Q: The target is uracil-DNA glycosylase from Burkholderiaceae.

Target sequence: MLYFDPDFLTSLDAEAINRYHSTPSLKTQYRLQTQLGPHPYEGDIDTARVVVLMKNPGFDTTSTLADHRFHQDGWPYASLHPDAPAGMHAYSAPRFRDLIAEFGAQHVSQRLALLQIHPWASEALDNPKRLALPSMRLAVEHARTAIGRGALVLIGRGGWYWRPALGLAKGALFEHPSPRVVYWNRQSVPAQIFDAMRQAMR

Starting minibinder: MSEEELEKLKEKLMEEIEKETGLFPDEAEVIPYEGEIIVKGYFINEVSNILRISIYLLKVKKNGKYELIPQGKIKEKLEF

Here is the predicted structure of the unmutated complex.
């Protein structure tokens, strides 16, 4: 079961994407790879107890991105499934290794979501002011709703966007300290943050 | 400098980094060091696992505007 409606998202953003792609001299790195379909989040965004905020799906012309069509019942965070396409699994599983070791991958899949600023793959994320995609509003509402229901919401990437969009002061949400890799293991973040994630997994 | 002031500065500097490199950075750091301010822009391709870092000295002009003086660029392959 897909946890989002790709046809709805495609329809929602179609006009804005057409305008964006018509921008004179649009950098190749910013072109949205709509042929891959949208992927706004991993996980069950409506029920996840931990929500990690990120940018948008990555893209590289020399590799195939995670197939958004990979899906397994009972694995809302599909990339954590051991049979997920290797690139998807190799990206996600190491970042949550210690939670997976303690609780099992499926248990983590059912309680963890990874939420993007917008659902469309690109080599680089353009300034959000130039993108202006309607789906970006839905992403903010997902994050706001998760905060309101008491989920542990953590910033992995893009705090410079997420905080203003959510109307939050610096420090209102934990932001991952590493500008290089966003790992969520015991030694990757302060102990109190990792312990909060563990508690949320129960 | 307060954390709020640093955050506003970072946002402005991300736009300045874009002007210099042609790309909007994924993250930025503003690092006080030995009486100077170092600015780093991070450009991350999570599919290829390649990280590029642009490094600058921050100079505040007499008119109060910021100038980024390039110091170098780093390319790294990220490991899992």
């Amino acid at each position: 079961m897909l946890y989002f409606d790709p046809d709805f998202l495609t329809s929602l953003d179609a006009e804005a994407i057409n305008r964006y792609h018509s921008t004179p001299s649009l950098k190749t790195q910013y072109r949205l790879q709509t042929q891959l379909g949208p992927h706004p989040y991993e996980g069950d965004i409506d029920t996840a107890r931990v929500v990690v905020l990120m940018k948008n799906p990555g893209f590289d012309t020399t590799s195939t991105l995670a197939d958004h069509r990979f899906h397994q019942d009972g694995w809302p965070y599909a990339s954590l499934h051991p049979d997920a396409p290797a690139g998807m699994h190799a990206y996600s599983a190491p970042r949550f290794r210690d939670l997976i070791a303690e609780f099992g991958a499926q248990h983590v899949s059912q309680r963890l979501a990874l939420l993007q600023i917008h659902p469309w793959a690109s080599e680089a994320l353009d300034n959000p002011k130039r993108l202006a995609l309607p789906s970006m509003r839905l992403a903010v509402e997902h994050a706001r709703t998760a905060i309101g229901r008491g989920a542990l919401v953590l910033i992995g990437r893009g705090g410079w966007y997420w905080r203003p969009a959510l109307g939050l002061a610096k420090g209102a949400l934990f932001e991952h300290p590493s500008p290089r890799v966003v790992y969520w293991n015991r030694q990757s973040v302060p102990a109190q943050i990792f312990d909060a994630m563990r508690q949320a997994m129960r | 400098m307060s954390e709020e002031e640093l955050e506003k500065l970072k946002e402005k500097l991300m736009e300045e980094i874009e002007k210099e490199t042609g790309l909007f950075p994924d993250e930025a750091e503003v690092i006080p060091y030995e009486g100077e301010i170092i600015v780093k822009g991070y450009f991350i391709n999570e599919v290829s696992n390649i990280l590029r870092i642009s490094i600058y000295l921050l100079k505040v002009k007499k008119n109060g505007k910021y100038e980024l003086i390039p110091q170098g660029k780093i390319k790294e392959k990220l490991e899992f």

All structures and binding effects here are predicted, not measured.

What does L23A/E76D do to the binder?

A: Loop residue L23 rests against target Q29 and Y30, and strand residue E76 forms a salt bridge with target R180. Predicted affinity falls, so the starting design stays. D76 keeps the bridge, while A23 only grazes Y30, suggesting that lost packing is the cost.

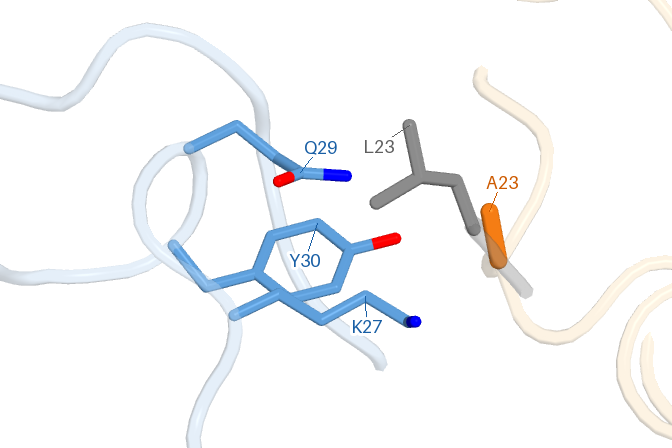
L23A near target K27, Q29 and Y30, with the old side chain gray, the new one orange and target residues blue. The close-ups each come from a single predicted structure, whose polar contacts are dashed; a bond that most other predictions lack is treated as absent in the text.

Q: What about F24L/N45E?

A: Loop residue F24 lies against target D126, N127 and W160, and its backbone hydrogen-bonds to target Y30. Binder N45 brushes target F59 and E123. The variant is expected to be a far weaker binder and is dropped. No reliable pose emerges; losing the aromatic ring may matter, but N45E could also contribute.

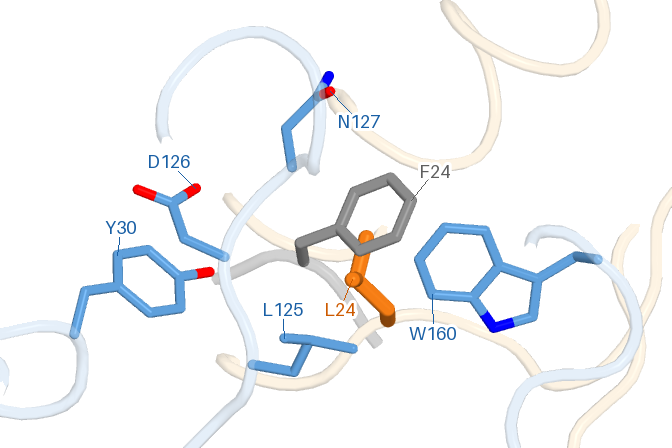
F24L with target Y30, D126, N127 and W160.

Q: And N45R/V47Q?

A: Near the lightly engaged N45, loop residue V47 sits against target G58, F59 and D60. Predicted affinity falls below that of the starting design. R45 pairs with target E123, but Q47 retains only D60. Binder E46 trades target Y91 and R157 for R95, and binder I44 leaves R157. The new salt bridges apparently do not repay these losses.

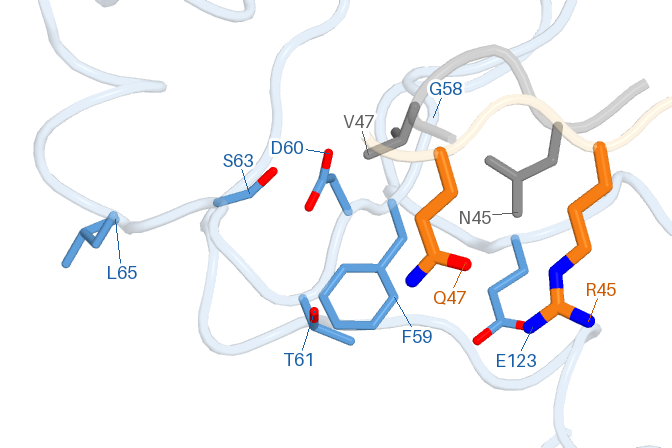
N45R/V47Q with target G58, F59, D60 and E123.

Q: How does E3D/E11F fare?

A: Both lie in the binder's first helix, where E3 skims target K170 and E11 hardly reaches target W160 and P164. Predicted affinity rises, making this the best design so far. F11 settles against target N127, K129 and W160, and D3 against K170. Binder E15 gains a hydrogen bond to N127, and F24 reaches target P128. The ring plausibly covers surface that glutamate left open, though neither mutation is tested alone.

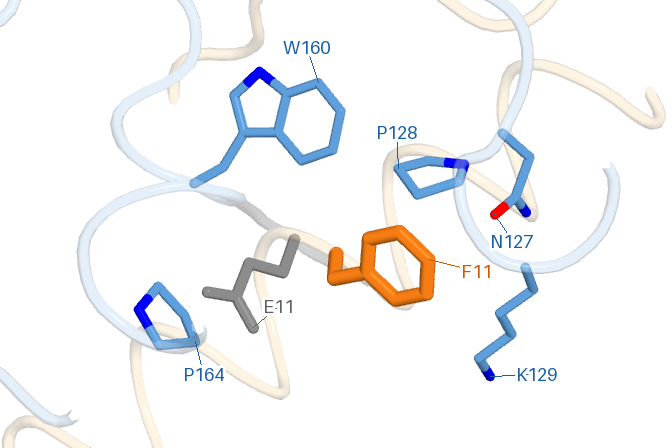
E11F with target N127, P128, K129 and W160.

Q: Building on that, what about L6V/F11K?

A: Helix residue L6 has no lasting target contact, whereas F11 has the packing just described. A weaker binder is expected, so neither mutation is kept. Neither new residue holds on to the target, and binder E15 loses its bond to target N127. Lysine probably replaces the ring poorly, particularly beside the target's positive K129.

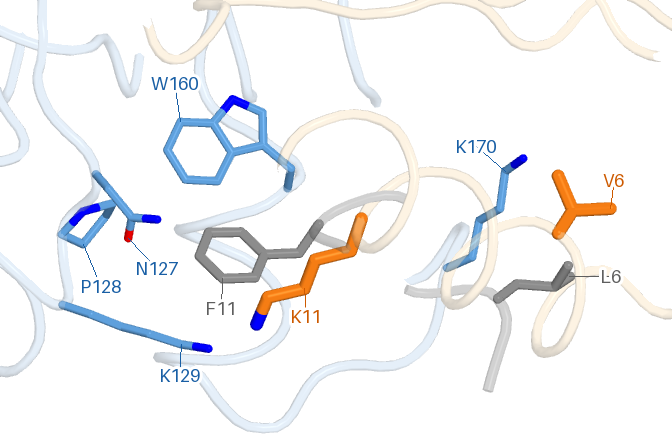
L6V/F11K with target N127, K129, W160 and K170.

Q: What happens with D3E/E15D?

A: Binder D3 touches target K170. Farther along the helix, E15 hydrogen-bonds to target N127 and forms a salt bridge with target K129. Predicted affinity falls, and the variant is set aside. All those contacts survive, and binder E18 even adds a bond to N127, so the contacts do not explain the decline.

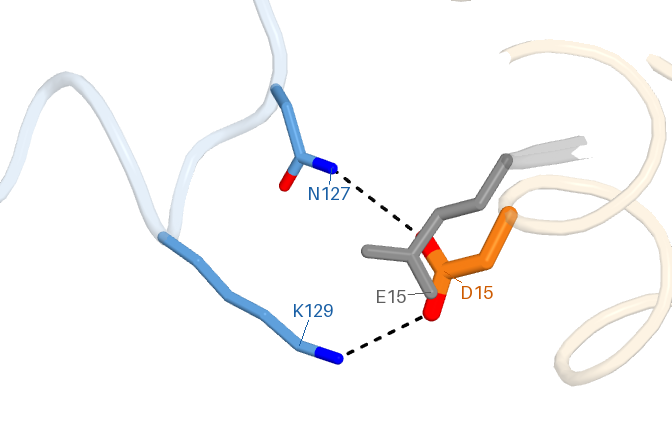
E15D with target N127 and K129.

Q: And E15S/Y42F?

A: E15 engages target N127 and K129, while Y42, on the second strand, leans on target P179. Predicted affinity falls sharply, so both stay as they were. F42 still meets P179, but S15 scarcely reaches N127 and has no salt bridge; binder F11 also loses K129. Serine's short reach and lack of charge are the likelier cause.

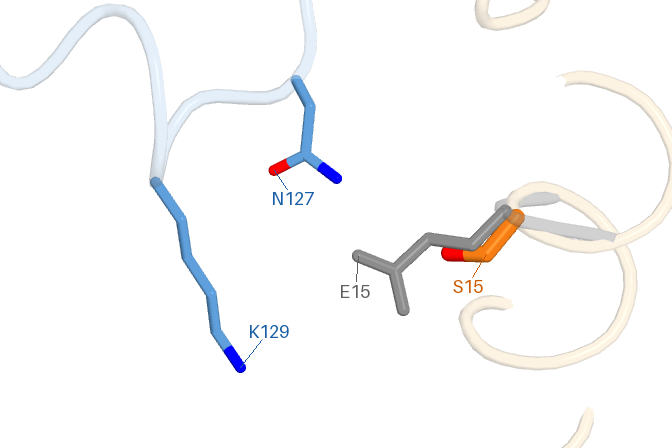
E15S with target N127 and K129.

Q: What does F11M/E76L do?

A: F11 spans target N127, K129 and W160, and E76 pairs with target R180. This is expected to be a weaker binder than the best design so far. M11 keeps only W160, L76 merely brushes target V181, and binder E15 loses its bond to N127. Reduced packing and the missing salt bridge may both count.

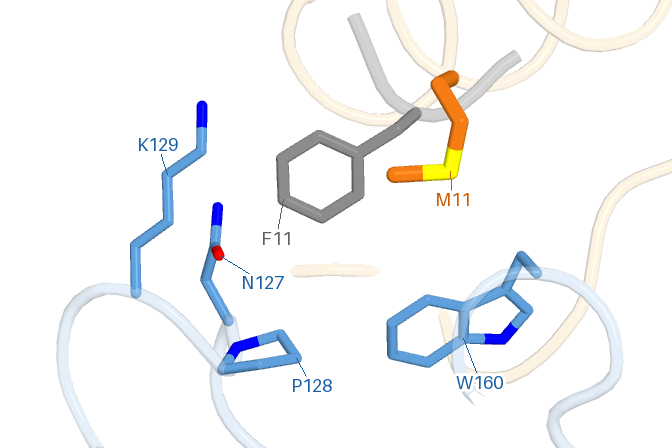
F11M with target N127, P128, K129 and W160.

Q: How about K10R/E79P?

A: Helix residue K10 sits near the like-charged target K170, and loop residue E79 makes no consistent contact. The variant is expected to be a stronger binder and becomes the best design so far. R10 lies against target W160 and bridges to target E175, despite approaching target R163. P79 meets target V181, while binder L23 shifts from target Y30 to K27 and binder E46 loses target Y91. Arginine's flat, charged end may suit a site with both a ring and an acid, but proline could share the credit.

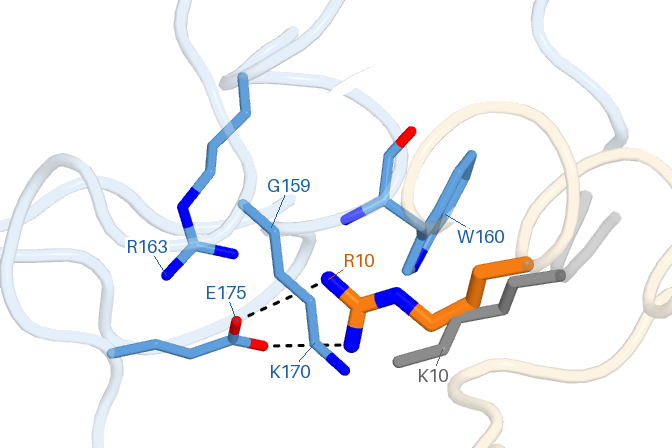
K10R with target W160, R163, K170 and E175.

Q: From there, what about F24I/E46F?

A: F24 nestles against target D126, N127, P128 and W160, with its backbone bonded to target Y30. Loop residue E46 now has no stable partner. Predicted affinity falls steeply, and the pair is discarded. The binder cannot be placed with confidence. As with leucine earlier, an aliphatic side chain may fail to replace F24, although each variant carries another mutation.

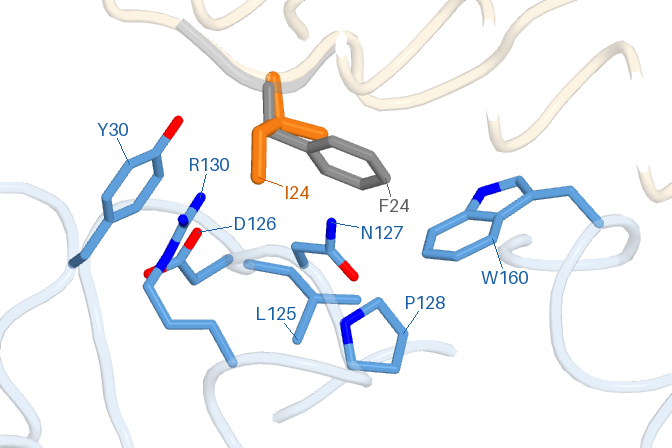
F24I with target Y30, D126, N127, P128 and W160.

Q: What comes of D26Y/E27R?

A: On the first strand, D26 forms a salt bridge with target K55 and a backbone hydrogen bond to target W160. E27 bonds to the backbone of target G158, near the acidic target E175. A much weaker binder is expected, so both acids stay. The pose is too uncertain to assign contacts, but removing negative charge and adding arginine near target K55 and R157 is plausibly unfavorable.

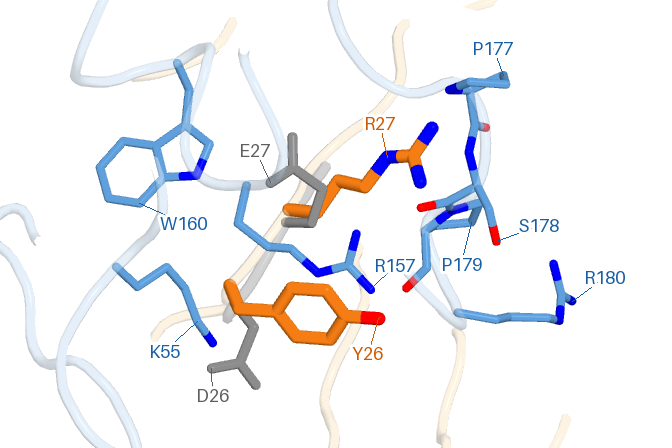
D26Y/E27R laid onto the earlier design's pose, with target K55, R157, W160 and R180.

Q: And E18L/G22N?

A: Helix residue E18 pairs with target R130, close to the like-charged target D126, and loop residue G22 grazes target K27. Predicted affinity falls a long way, and neither mutation is carried forward. L18 rests on R130, N22 on K27, and binder F80 reaches target A90. The added packing seems not to replace the salt bridge, and losing glycine may also strain the loop.

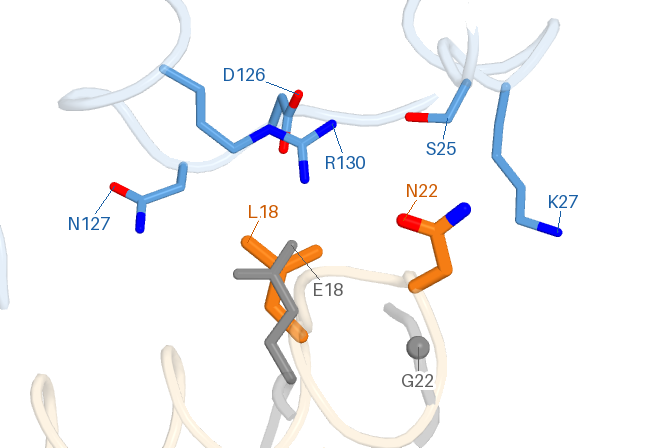
E18L/G22N with target K27, D126 and R130.

Q: What about M14V/L78D?

A: Helix residue M14 touches target W160, and loop residue L78 lies along target R180. The variant is expected to be a far weaker binder and is dropped. V14 still reaches W160, but D78 finds no steady partner, and binder F11 and E15 both lose target N127. Valine, a poorer helix former, may disturb the helix's fit, while aspartate gives up leucine's nonpolar packing.

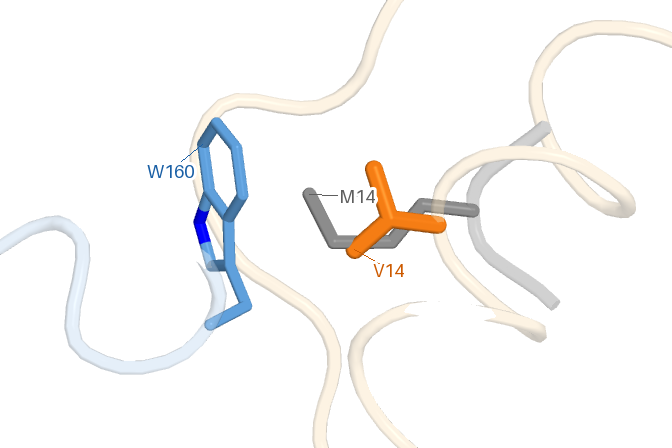
M14V with target W160.

Q: How does Y42L/V47K turn out?

A: Binder Y42 rests on target P179, and V47 on target D60. Predicted affinity falls, leaving the best design so far unchanged. L42 keeps P179, but K47 forms no lasting contact, even with the oppositely charged D60. That loss may matter, or an aromatic face may suit proline better than leucine does.

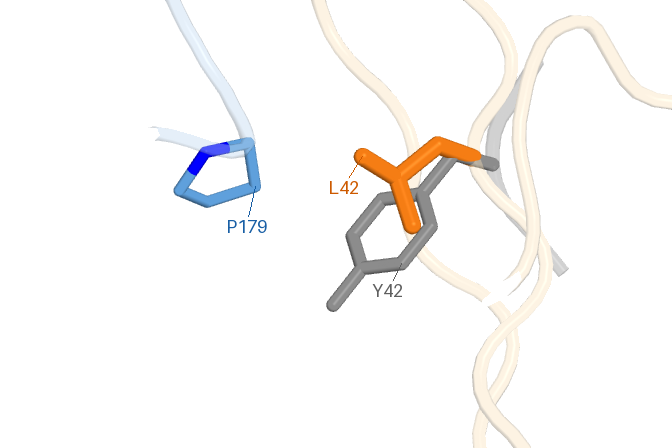
Y42L with target P179.

Q: And D3E/L51V?

A: D3 now only skims target K170, and L51, on the third strand, lies against target R180. Predicted affinity rises, and this becomes the best design so far. E3 also just skims K170, and V51 has no persistent contact. Binder E4 gains target A169, while binder V47 leaves target D60. These contacts offer no clear explanation for the gain.

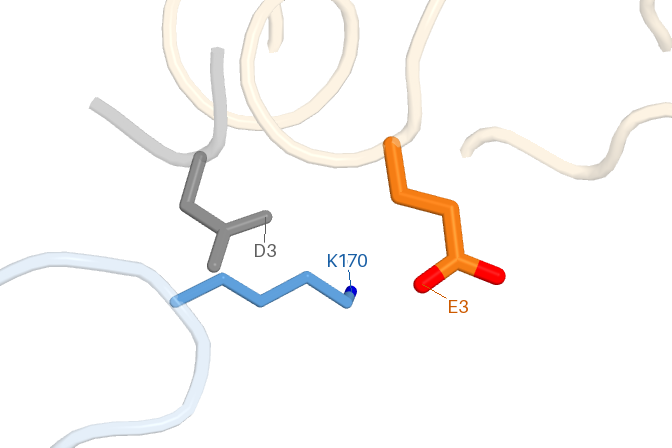
D3E with target K170, the old binder laid onto the new pose.

Q: What does R10V/E15K do to that design?

A: R10 engages target W160 and E175, while E15 holds target N127 and K129. Predicted affinity falls sharply, so both are retained. The binder shifts its pose, with V10 out of steady contact, K15 hardly reaching N127, and binder E4 losing target A169 and K170. Removing both salt bridges and placing a positive charge near K129 probably unseats the helix.

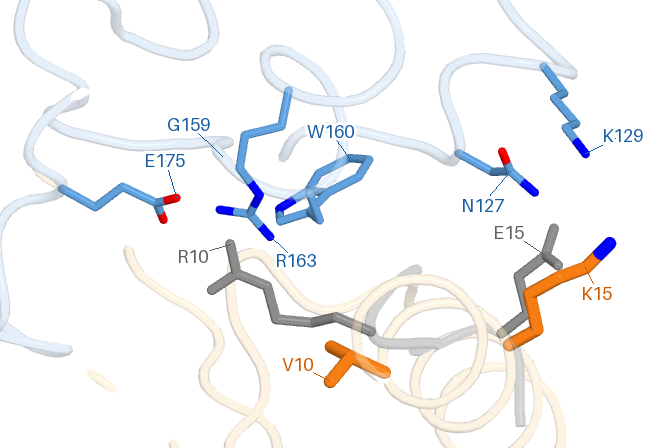
R10V/E15K with target N127, K129, W160 and E175.

Q: What about E7D/Y33Q?

A: Helix residue E7 pairs with target R163, touches target K170 and lies near target E175. Strand residue Y33 has no regular target contact. Predicted affinity is essentially unchanged, and the variant is not adopted. D7 preserves those contacts, Q33 remains unengaged, and binder V47 regains target D60. The shorter acid appears adequate here.

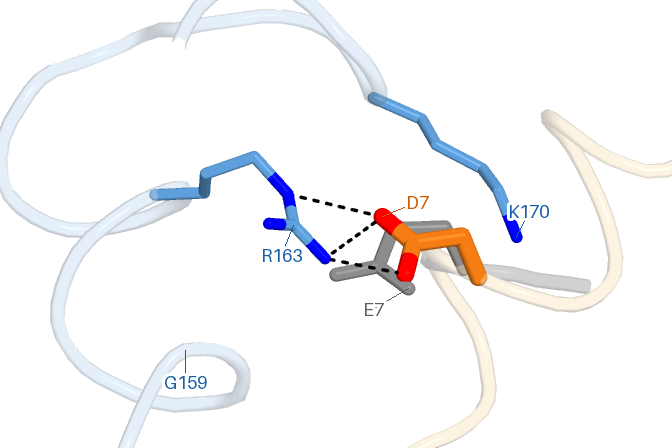
E7D with target G159, R163 and K170.

Q: And E7D/V30I?

A: E7 has the same partners, and V30, on the first strand, has no stable hold on the target. A weaker binder is expected, so the pair is set aside. D7 keeps target R163 but exchanges K170 for W160 and P164, and I30 stays unengaged. Binder E4 loses target A169 and K170, and binder P79 loses target V181. Since E7D is tolerated alongside Y33Q, the bulkier I30 may be altering the fit indirectly.

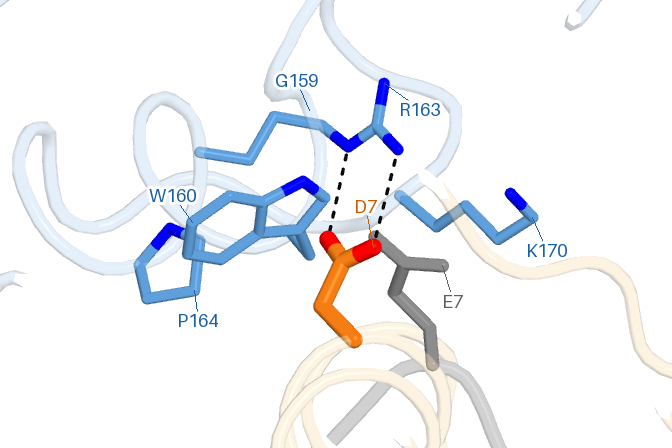
E7D with target W160, R163, P164 and K170.

Q: Which design is best overall?

A: It carries K10R/E11F/L51V/E79P, with position 3 back to glutamate. It is expected to be a far stronger binder than the starting design, and its interface is predicted with confidence.

Final sequence: MSEEELEKLRFKLMEEIEKETGLFPDEAEVIPYEGEIIVKGYFINEVSNIVRISIYLLKVKKNGKYELIPQGKIKEKLPF

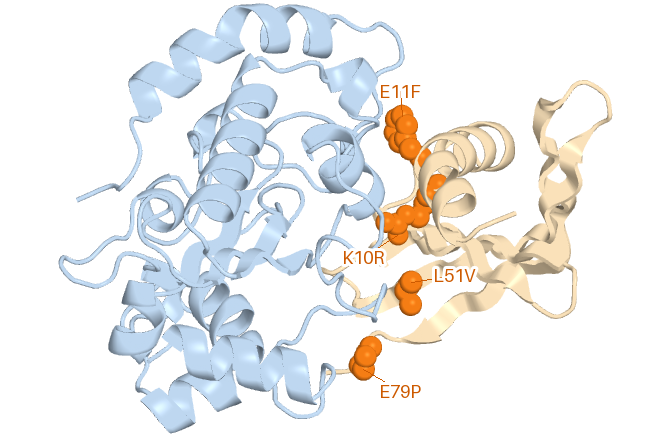
The whole final complex, with the target pale blue, the binder pale orange and side chains that differ from the start as orange spheres.

Q: What does this target want from a binder?

A: The predictions favor surrounding target W160 and the neighboring stretch from D126 to K129 with large side chains: phenylalanine at binder positions 11 and 24, methionine at 14, and arginine at 10, which also reaches target E175.

Around that center, they favor binder acids facing target bases: E7 with R163, E15 with K129, E18 with R130, D26 with K55 and E76 with R180. Binder E27 adds a hydrogen bond to the backbone of target G158. Packing completes the edges, with binder L23 on target K27, Y42 on P179, L78 on R180 and P79 on V181.

Because the mutations come in pairs, each preference is an inference. Still, the predictions argue against replacing the central rings, shortening E15, removing or reversing the paired charges, and putting charged residues at packing positions such as 11 and 78.